The target is an HTH merR-type domain-containing protein from unclassified Candidatus Omnitrophota, and the sequence may be a single domain of it.

Target sequence: MVNKKLISAKAIAAQAHVSYAAINHYTDMGLLDVVARQNRVRMYDSEVVLERLMLVSKLINEGYTLRVIVKILKEKGQETA

Starting antibody Fv, numbered sequentially along each chain: VH: EVQLVESGGGLVKPGGSLKLSCTASGFTFSSYDMSWVRQTPEKRLEWVAFIDGDGSYKYYPDTVKGRFTISRDNAENTLYLQMSSLKSEDTAIYYCAREYYDDIAYWGLGTTLTVSS VL: DIQMTQSPSSLSASLGGRVTITCKASQDIKLVLAWYQHKPGKGPRLLIHYASNLQPGIPSRFSGSGSGRDYSFSISNLEPEDVATYYCLQESPNLSFGAGTKLELK

All structures and binding outcomes here are computed predictions, not measurements.

Q: In CDR-H2, heavy-chain Tyr57 lies against the target's Arg37 and Asn39 and forms a hydrogen bond with the Asn39 backbone. How does Tyr57Glu compare with the starting design, which serves as the first reference?

A: It comes out behind in the prediction, so Tyr57 stays. The model cannot place this variant on the target reliably, leaving its contacts unknown. A glutamate near an arginine looks attractive, but it probably cannot replace the broad ring surface and the hydroxyl that tyrosine offers.

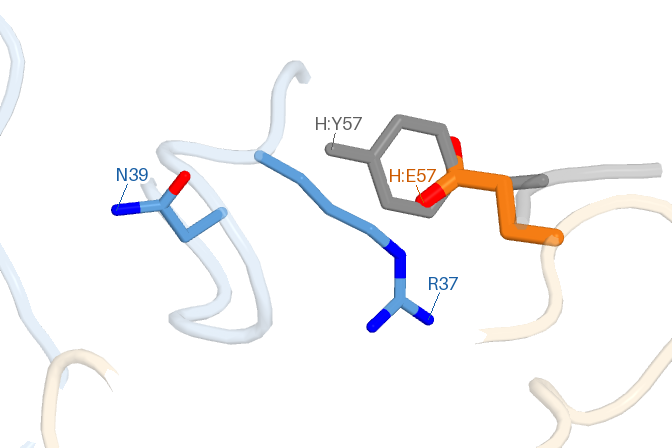
Heavy-chain Tyr57Glu is shown with the old side chain in gray, the new one in orange and the target's Arg37 and Asn39 in blue. Here and below, any dashes link polar atoms that lie close in one sampled model; the text goes by what most predictions agree on, which may be fewer bonds.

Q: Light-chain Leu95, in CDR-L3, rests against the target's Arg40. What does Leu95Phe do?

A: Predicted affinity is about the same, and the reference keeps its leucine. Phenylalanine touches Arg40 just as leucine does. Aromatic rings can interact well with arginine, but the added bulk appears to bring no net benefit here.

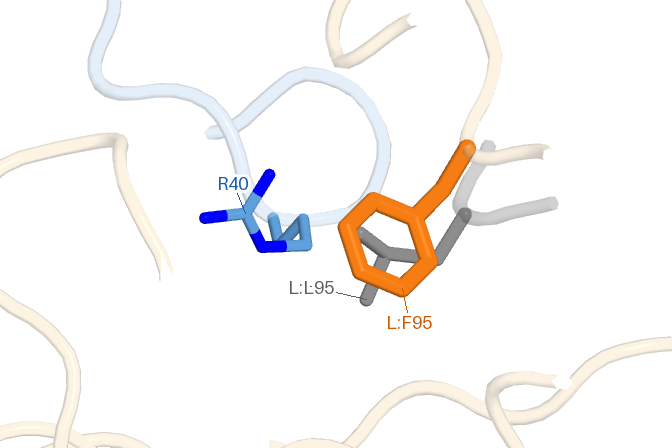
Light-chain Leu95Phe is shown beside the target's Arg40.

Q: Heavy-chain Tyr101, in CDR-H3, contacts the target's Asn24, Asp28 and Arg42, with a hydrogen bond to Asp28. What follows from Tyr101Gln?

A: The variant is a poorer predicted binder and is set aside. No dependable binding arrangement emerges for it. Glutamine can also donate a hydrogen bond, but it is shorter and more flexible, so it may be unable to reach Asp28 while covering the surrounding surface as the ring does.

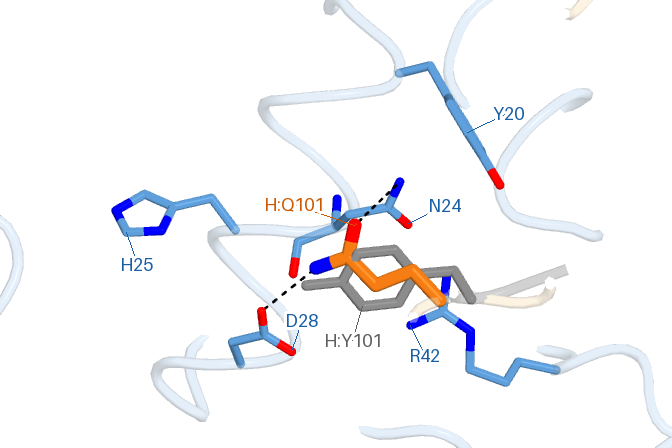
Heavy-chain Tyr101Gln is shown with the target's Tyr20, Asn24, His25, Asp28 and Arg42.

Q: How does the design fare if light-chain Leu95, with its contact to the target's Arg40, undergoes the replacement Leu95Ala?

A: It is more likely to bind, by the model, and becomes the reference. Alanine only grazes Arg40, and elsewhere heavy-chain Asp102 loses a hydrogen bond to the target's Tyr20, so the contacts do not explain the gain. Since phenylalanine adds nothing and alanine helps, bulk seems unnecessary here. A small side chain may leave Arg40 more room to settle among its other partners.

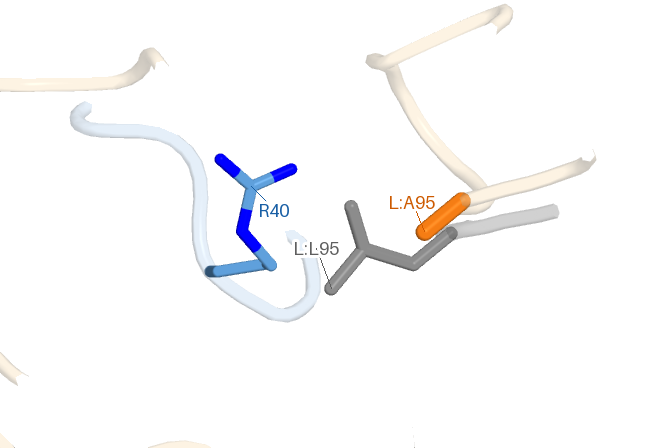
Light-chain Leu95Ala is shown next to the target's Arg40.

Q: Light-chain Lys30, in CDR-L1, has no lasting contact with the target. What is the effect of Lys30Glu?

A: The variant comes out roughly level in the prediction, and the replacement is not carried forward. Glutamate does not engage the target either. Although the binding site is rich in basic residues, reversing a charge away from it seems to matter little.

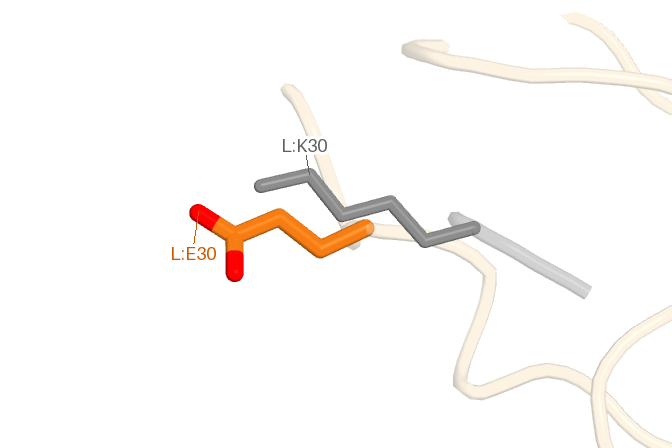
Light-chain Lys30Glu is shown with no target residue near enough to be drawn.

Q: In the reference, light-chain Tyr50 of CDR-L2 sits against Lys10 and Ala14 on a helix of the target. What happens with Tyr50Arg?

A: Predicted affinity is much lower, so Tyr50 remains. The model finds no convincing way to dock the variant. Arginine would bring a positive charge close to Lys10 and a strongly polar group to a patch that tyrosine covers with its ring, and either could account for the loss.

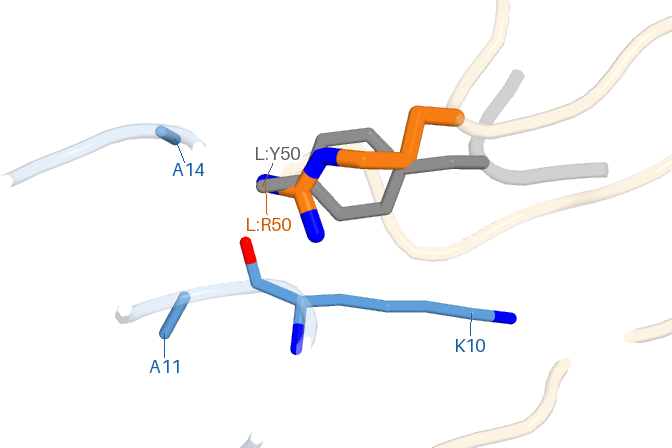
Light-chain Tyr50Arg is laid onto the earlier design's pose, with the target's Lys10, Ala11 and Ala14.

Q: Heavy-chain Asp102, in CDR-H3, forms a salt bridge with the target's Arg42, hydrogen-bonds to that residue's backbone and nestles against Val41 and Arg42. Its own backbone hydrogen-bonds to the target's Tyr20 and Arg40. How does Asp102Ser fare?

A: This variant is less likely to bind, by the model, and is dropped. Its position on the target is uncertain. Serine could in principle preserve the bonds made by the loop's backbone, but it has no charge to pair with Arg42, which suggests that the carboxylate itself contributes.

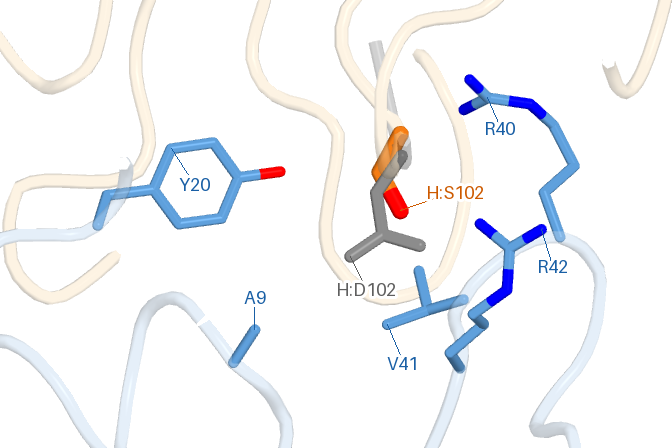
Heavy-chain Asp102Ser is shown among the target's Ala9, Tyr20, Arg40, Val41 and Arg42.

Q: Light-chain Glu91, in CDR-L3, makes a salt bridge with the target's Lys10, while its backbone hydrogen-bonds to Arg40. What does the model make of Glu91Tyr?

A: It comes out far behind in the prediction, and Glu91 is retained. The modelled complex is too uncertain to read contacts from. The likely cost is the removal of a negative charge near both Lys10 and Arg40, perhaps worsened by crowding from the ring.

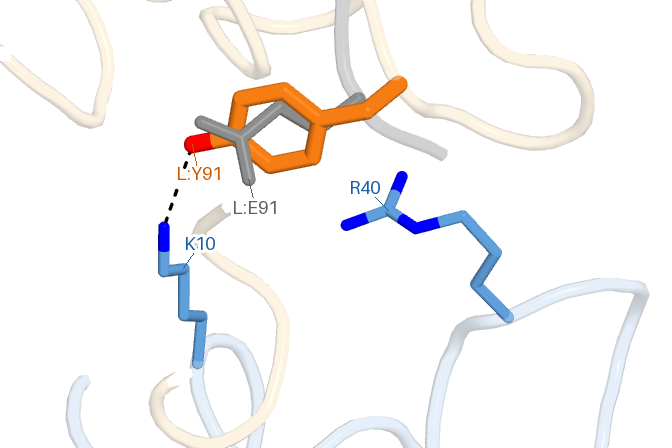
Light-chain Glu91Tyr is shown with the target's Lys10 and Arg40.

Q: Heavy-chain Tyr59, in CDR-H2, touches and hydrogen-bonds to Asn39, which lies in a loop of the target. What comes of Tyr59Asp?

A: Predicted affinity is higher, and this variant takes over as the reference, carrying light-chain Ala95 with it. Aspartate still touches and hydrogen-bonds to Asn39, and now bonds to its backbone as well. A short carboxylate plausibly fits the hydrogen-bond donors of this loop better than a long tyrosine does.

The light-chain contacts shift too. Val32 meets the target's Lys10, Tyr50 gains a hydrogen bond to the Ala14 backbone, and Glu91 switches its salt bridge from Lys10 to Arg40. Meanwhile, Ser92 leaves the target's Val41, and Pro93 loses its backbone hydrogen bond to Asn39. Some of the benefit may therefore come from a resettling of the whole interface.

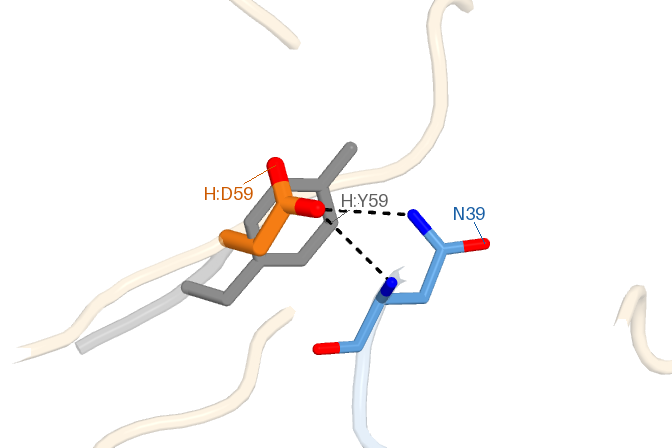
Heavy-chain Tyr59Asp is shown beside the target's Asn39.

Q: Heavy-chain Glu99, in CDR-H3, forms a salt bridge with the target's Arg40. How does Glu99Asp compare with the reference?

A: It is a much poorer predicted binder, so glutamate stays. The model does not settle on a trustworthy complex. Aspartate has the same charge but is shorter by a methylene group, which suggests that the charge must be held at the right distance to pair with Arg40.

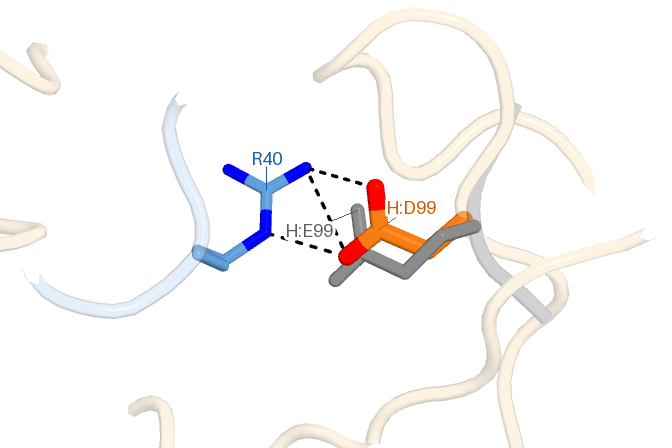
Heavy-chain Glu99Asp is shown with the target's Arg40.

Q: Heavy-chain Asp59 lies against the target's Asn39 and hydrogen-bonds to both its side chain and its backbone. What is the result of Asp59Met?

A: The variant is far less likely to bind, by the model, and Asp59 is kept. Methionine still touches Asn39 but makes no hydrogen bond to it. Heavy-chain Asp102 regains its bond to the target's Tyr20, evidently without making up the difference. Across tyrosine, aspartate and methionine, this position appears to reward hydrogen bonding to Asn39 more than simple contact.

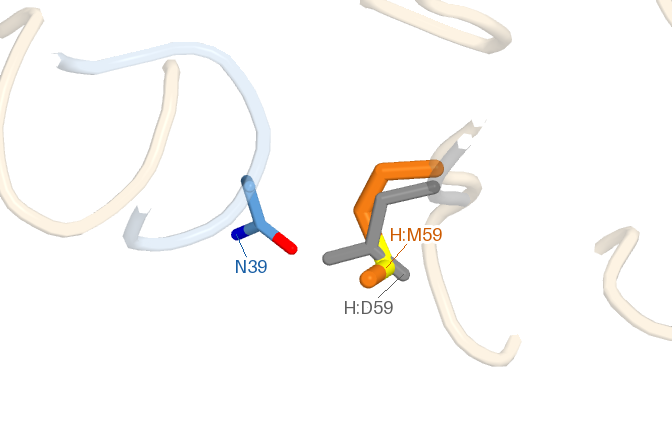
Heavy-chain Asp59Met is shown next to the target's Asn39.

Q: Light-chain Tyr50 now rests on the target's Lys10 and hydrogen-bonds to the Ala14 backbone. What does Tyr50Glu do?

A: Much lower predicted affinity leaves the reference unchanged. Glutamate touches Lys10 and the target's Tyr20, but forms no salt bridge with the lysine. The bond to Ala14 disappears, and neighboring light-chain His49 loses its contact with Tyr20. With arginine also faring badly, the site seems to disfavor either charge, perhaps because a charged group sheds water here without finding a partner.

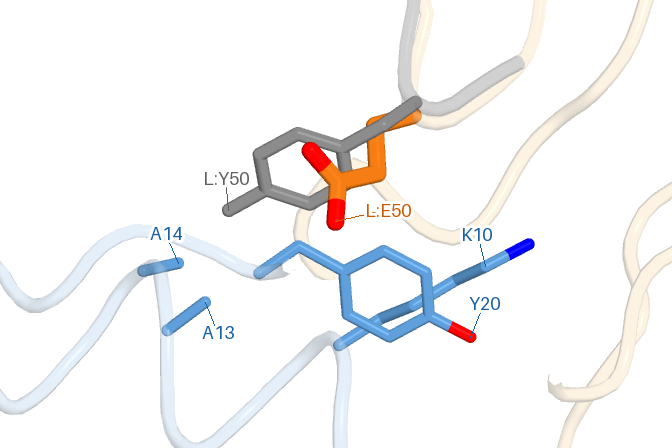
Light-chain Tyr50Glu is shown with the target's Lys10, Ala13, Ala14 and Tyr20.

Q: Heavy-chain Asp103, in CDR-H3, pairs with the target's Lys10 in a salt bridge. Where does Asp103Thr leave the design?

A: It falls well behind in the prediction and is not adopted. No reliable bound structure is found. Threonine is similar in size but neutral and branched, so the lost salt bridge is the probable cause, especially as light-chain Glu91 no longer pairs with Lys10 in this reference.

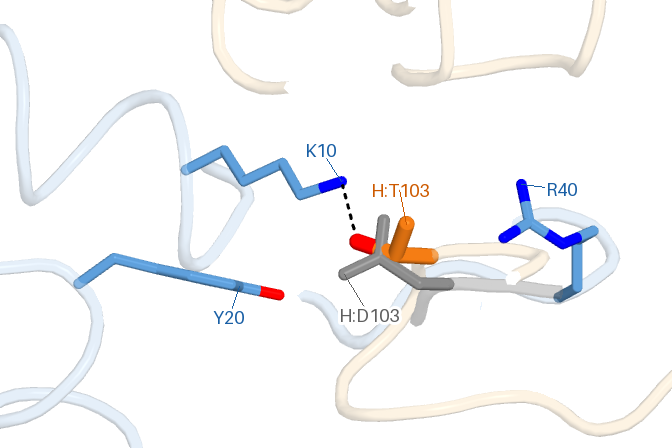
Heavy-chain Asp103Thr is shown with the target's Lys10, Tyr20 and Arg40.

Q: What happens when heavy-chain Glu99, a salt-bridge partner of the target's Arg40, is changed by Glu99Arg?

A: By the model, binding is much less likely, and the reference stands. The variant's placement is again unresolved. A bulky positive side chain would be expected to repel Arg40. Taken with the aspartate variant, this suggests that the position needs both a negative charge and the reach of glutamate.

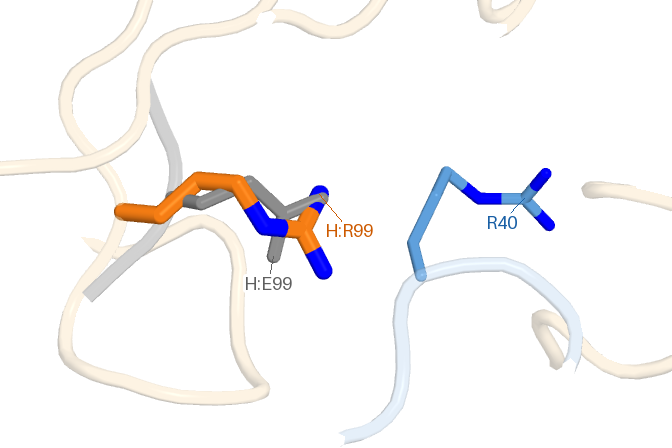
Heavy-chain Glu99Arg is shown beside the target's Arg40.

Q: Light-chain Tyr50 contacts the target's Lys10 and has a hydrogen bond to the Ala14 backbone. How does Tyr50Leu fare?

A: It is a much better predicted binder and becomes the reference. Leucine gives up the hydrogen bond and fits against the target's Lys10 and Tyr20. Elsewhere in the light chain, Leu31 now touches the target's Ala14, and Glu91 recovers its salt bridge with Lys10 while keeping the one with Arg40.

Glutamate at position 50 touches the same target residues with the opposite outcome, so the character of the side chain seems decisive. A compact, nonpolar group probably suits the hydrocarbon stem of Lys10 and the ring of Tyr20, and may let its neighbors approach more closely than tyrosine allows.

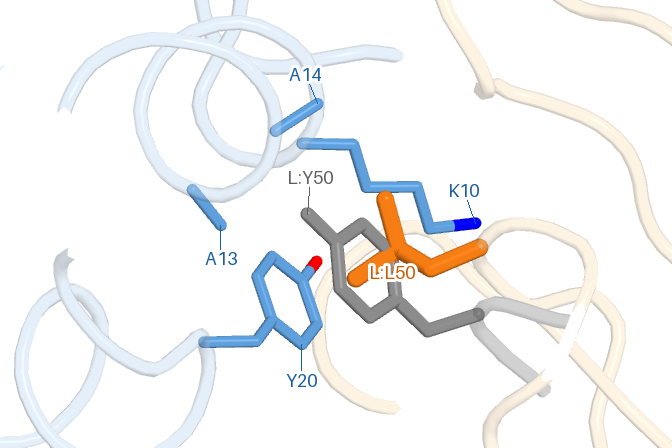
Light-chain Tyr50Leu is shown with the target's Lys10, Ala13, Ala14 and Tyr20.

The best design overall combines heavy-chain Tyr59Asp with light-chain Tyr50Leu + Leu95Ala. It comes out far ahead of the starting design in the prediction, and its interface is modelled with confidence.

Final sequence: VH: EVQLVESGGGLVKPGGSLKLSCTASGFTFSSYDMSWVRQTPEKRLEWVAFIDGDGSYKDYPDTVKGRFTISRDNAENTLYLQMSSLKSEDTAIYYCAREYYDDIAYWGLGTTLTVSS VL: DIQMTQSPSSLSASLGGRVTITCKASQDIKLVLAWYQHKPGKGPRLLIHLASNLQPGIPSRFSGSGSGRDYSFSISNLEPEDVATYYCLQESPNASFGAGTKLELK

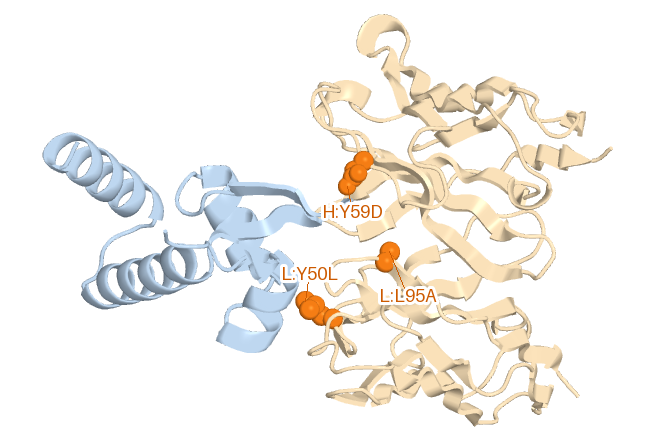
The whole final complex is shown with the target in pale blue, the binder in pale orange and the side chains that differ from the start as orange spheres.

The predictions favor a binder that meets this target's basic residues with precisely placed acids. Heavy-chain Glu99 pairs with Arg40, heavy-chain Asp102 with Arg37 and Arg42, heavy-chain Asp103 with Lys10, and light-chain Glu91 with both Lys10 and Arg40. Heavy-chain Asp33 also pairs with Arg37, though no variant tests its importance.

Around these charges, the predictions favor tyrosine at heavy-chain 57, against the target's Arg37 and Asn39, and at heavy-chain 101, against its Tyr20, Asn24 and Asp28. Heavy-chain 59 does best with a short hydrogen-bond acceptor for Asn39, light-chain 50 with a compact hydrophobic side chain against Lys10 and Tyr20, and light-chain 95 with a small one near Arg40.

The replacements to avoid, by the model, are those that neutralize, shorten or reverse the salt-bridging acids, trade the heavy-chain tyrosines at 57 and 101 for flexible polar side chains, remove hydrogen bonding at heavy-chain 59, or put either charge at light-chain 50. Negative charge is predicted to help where it has a well-positioned partner, and being near a lysine or arginine is not enough.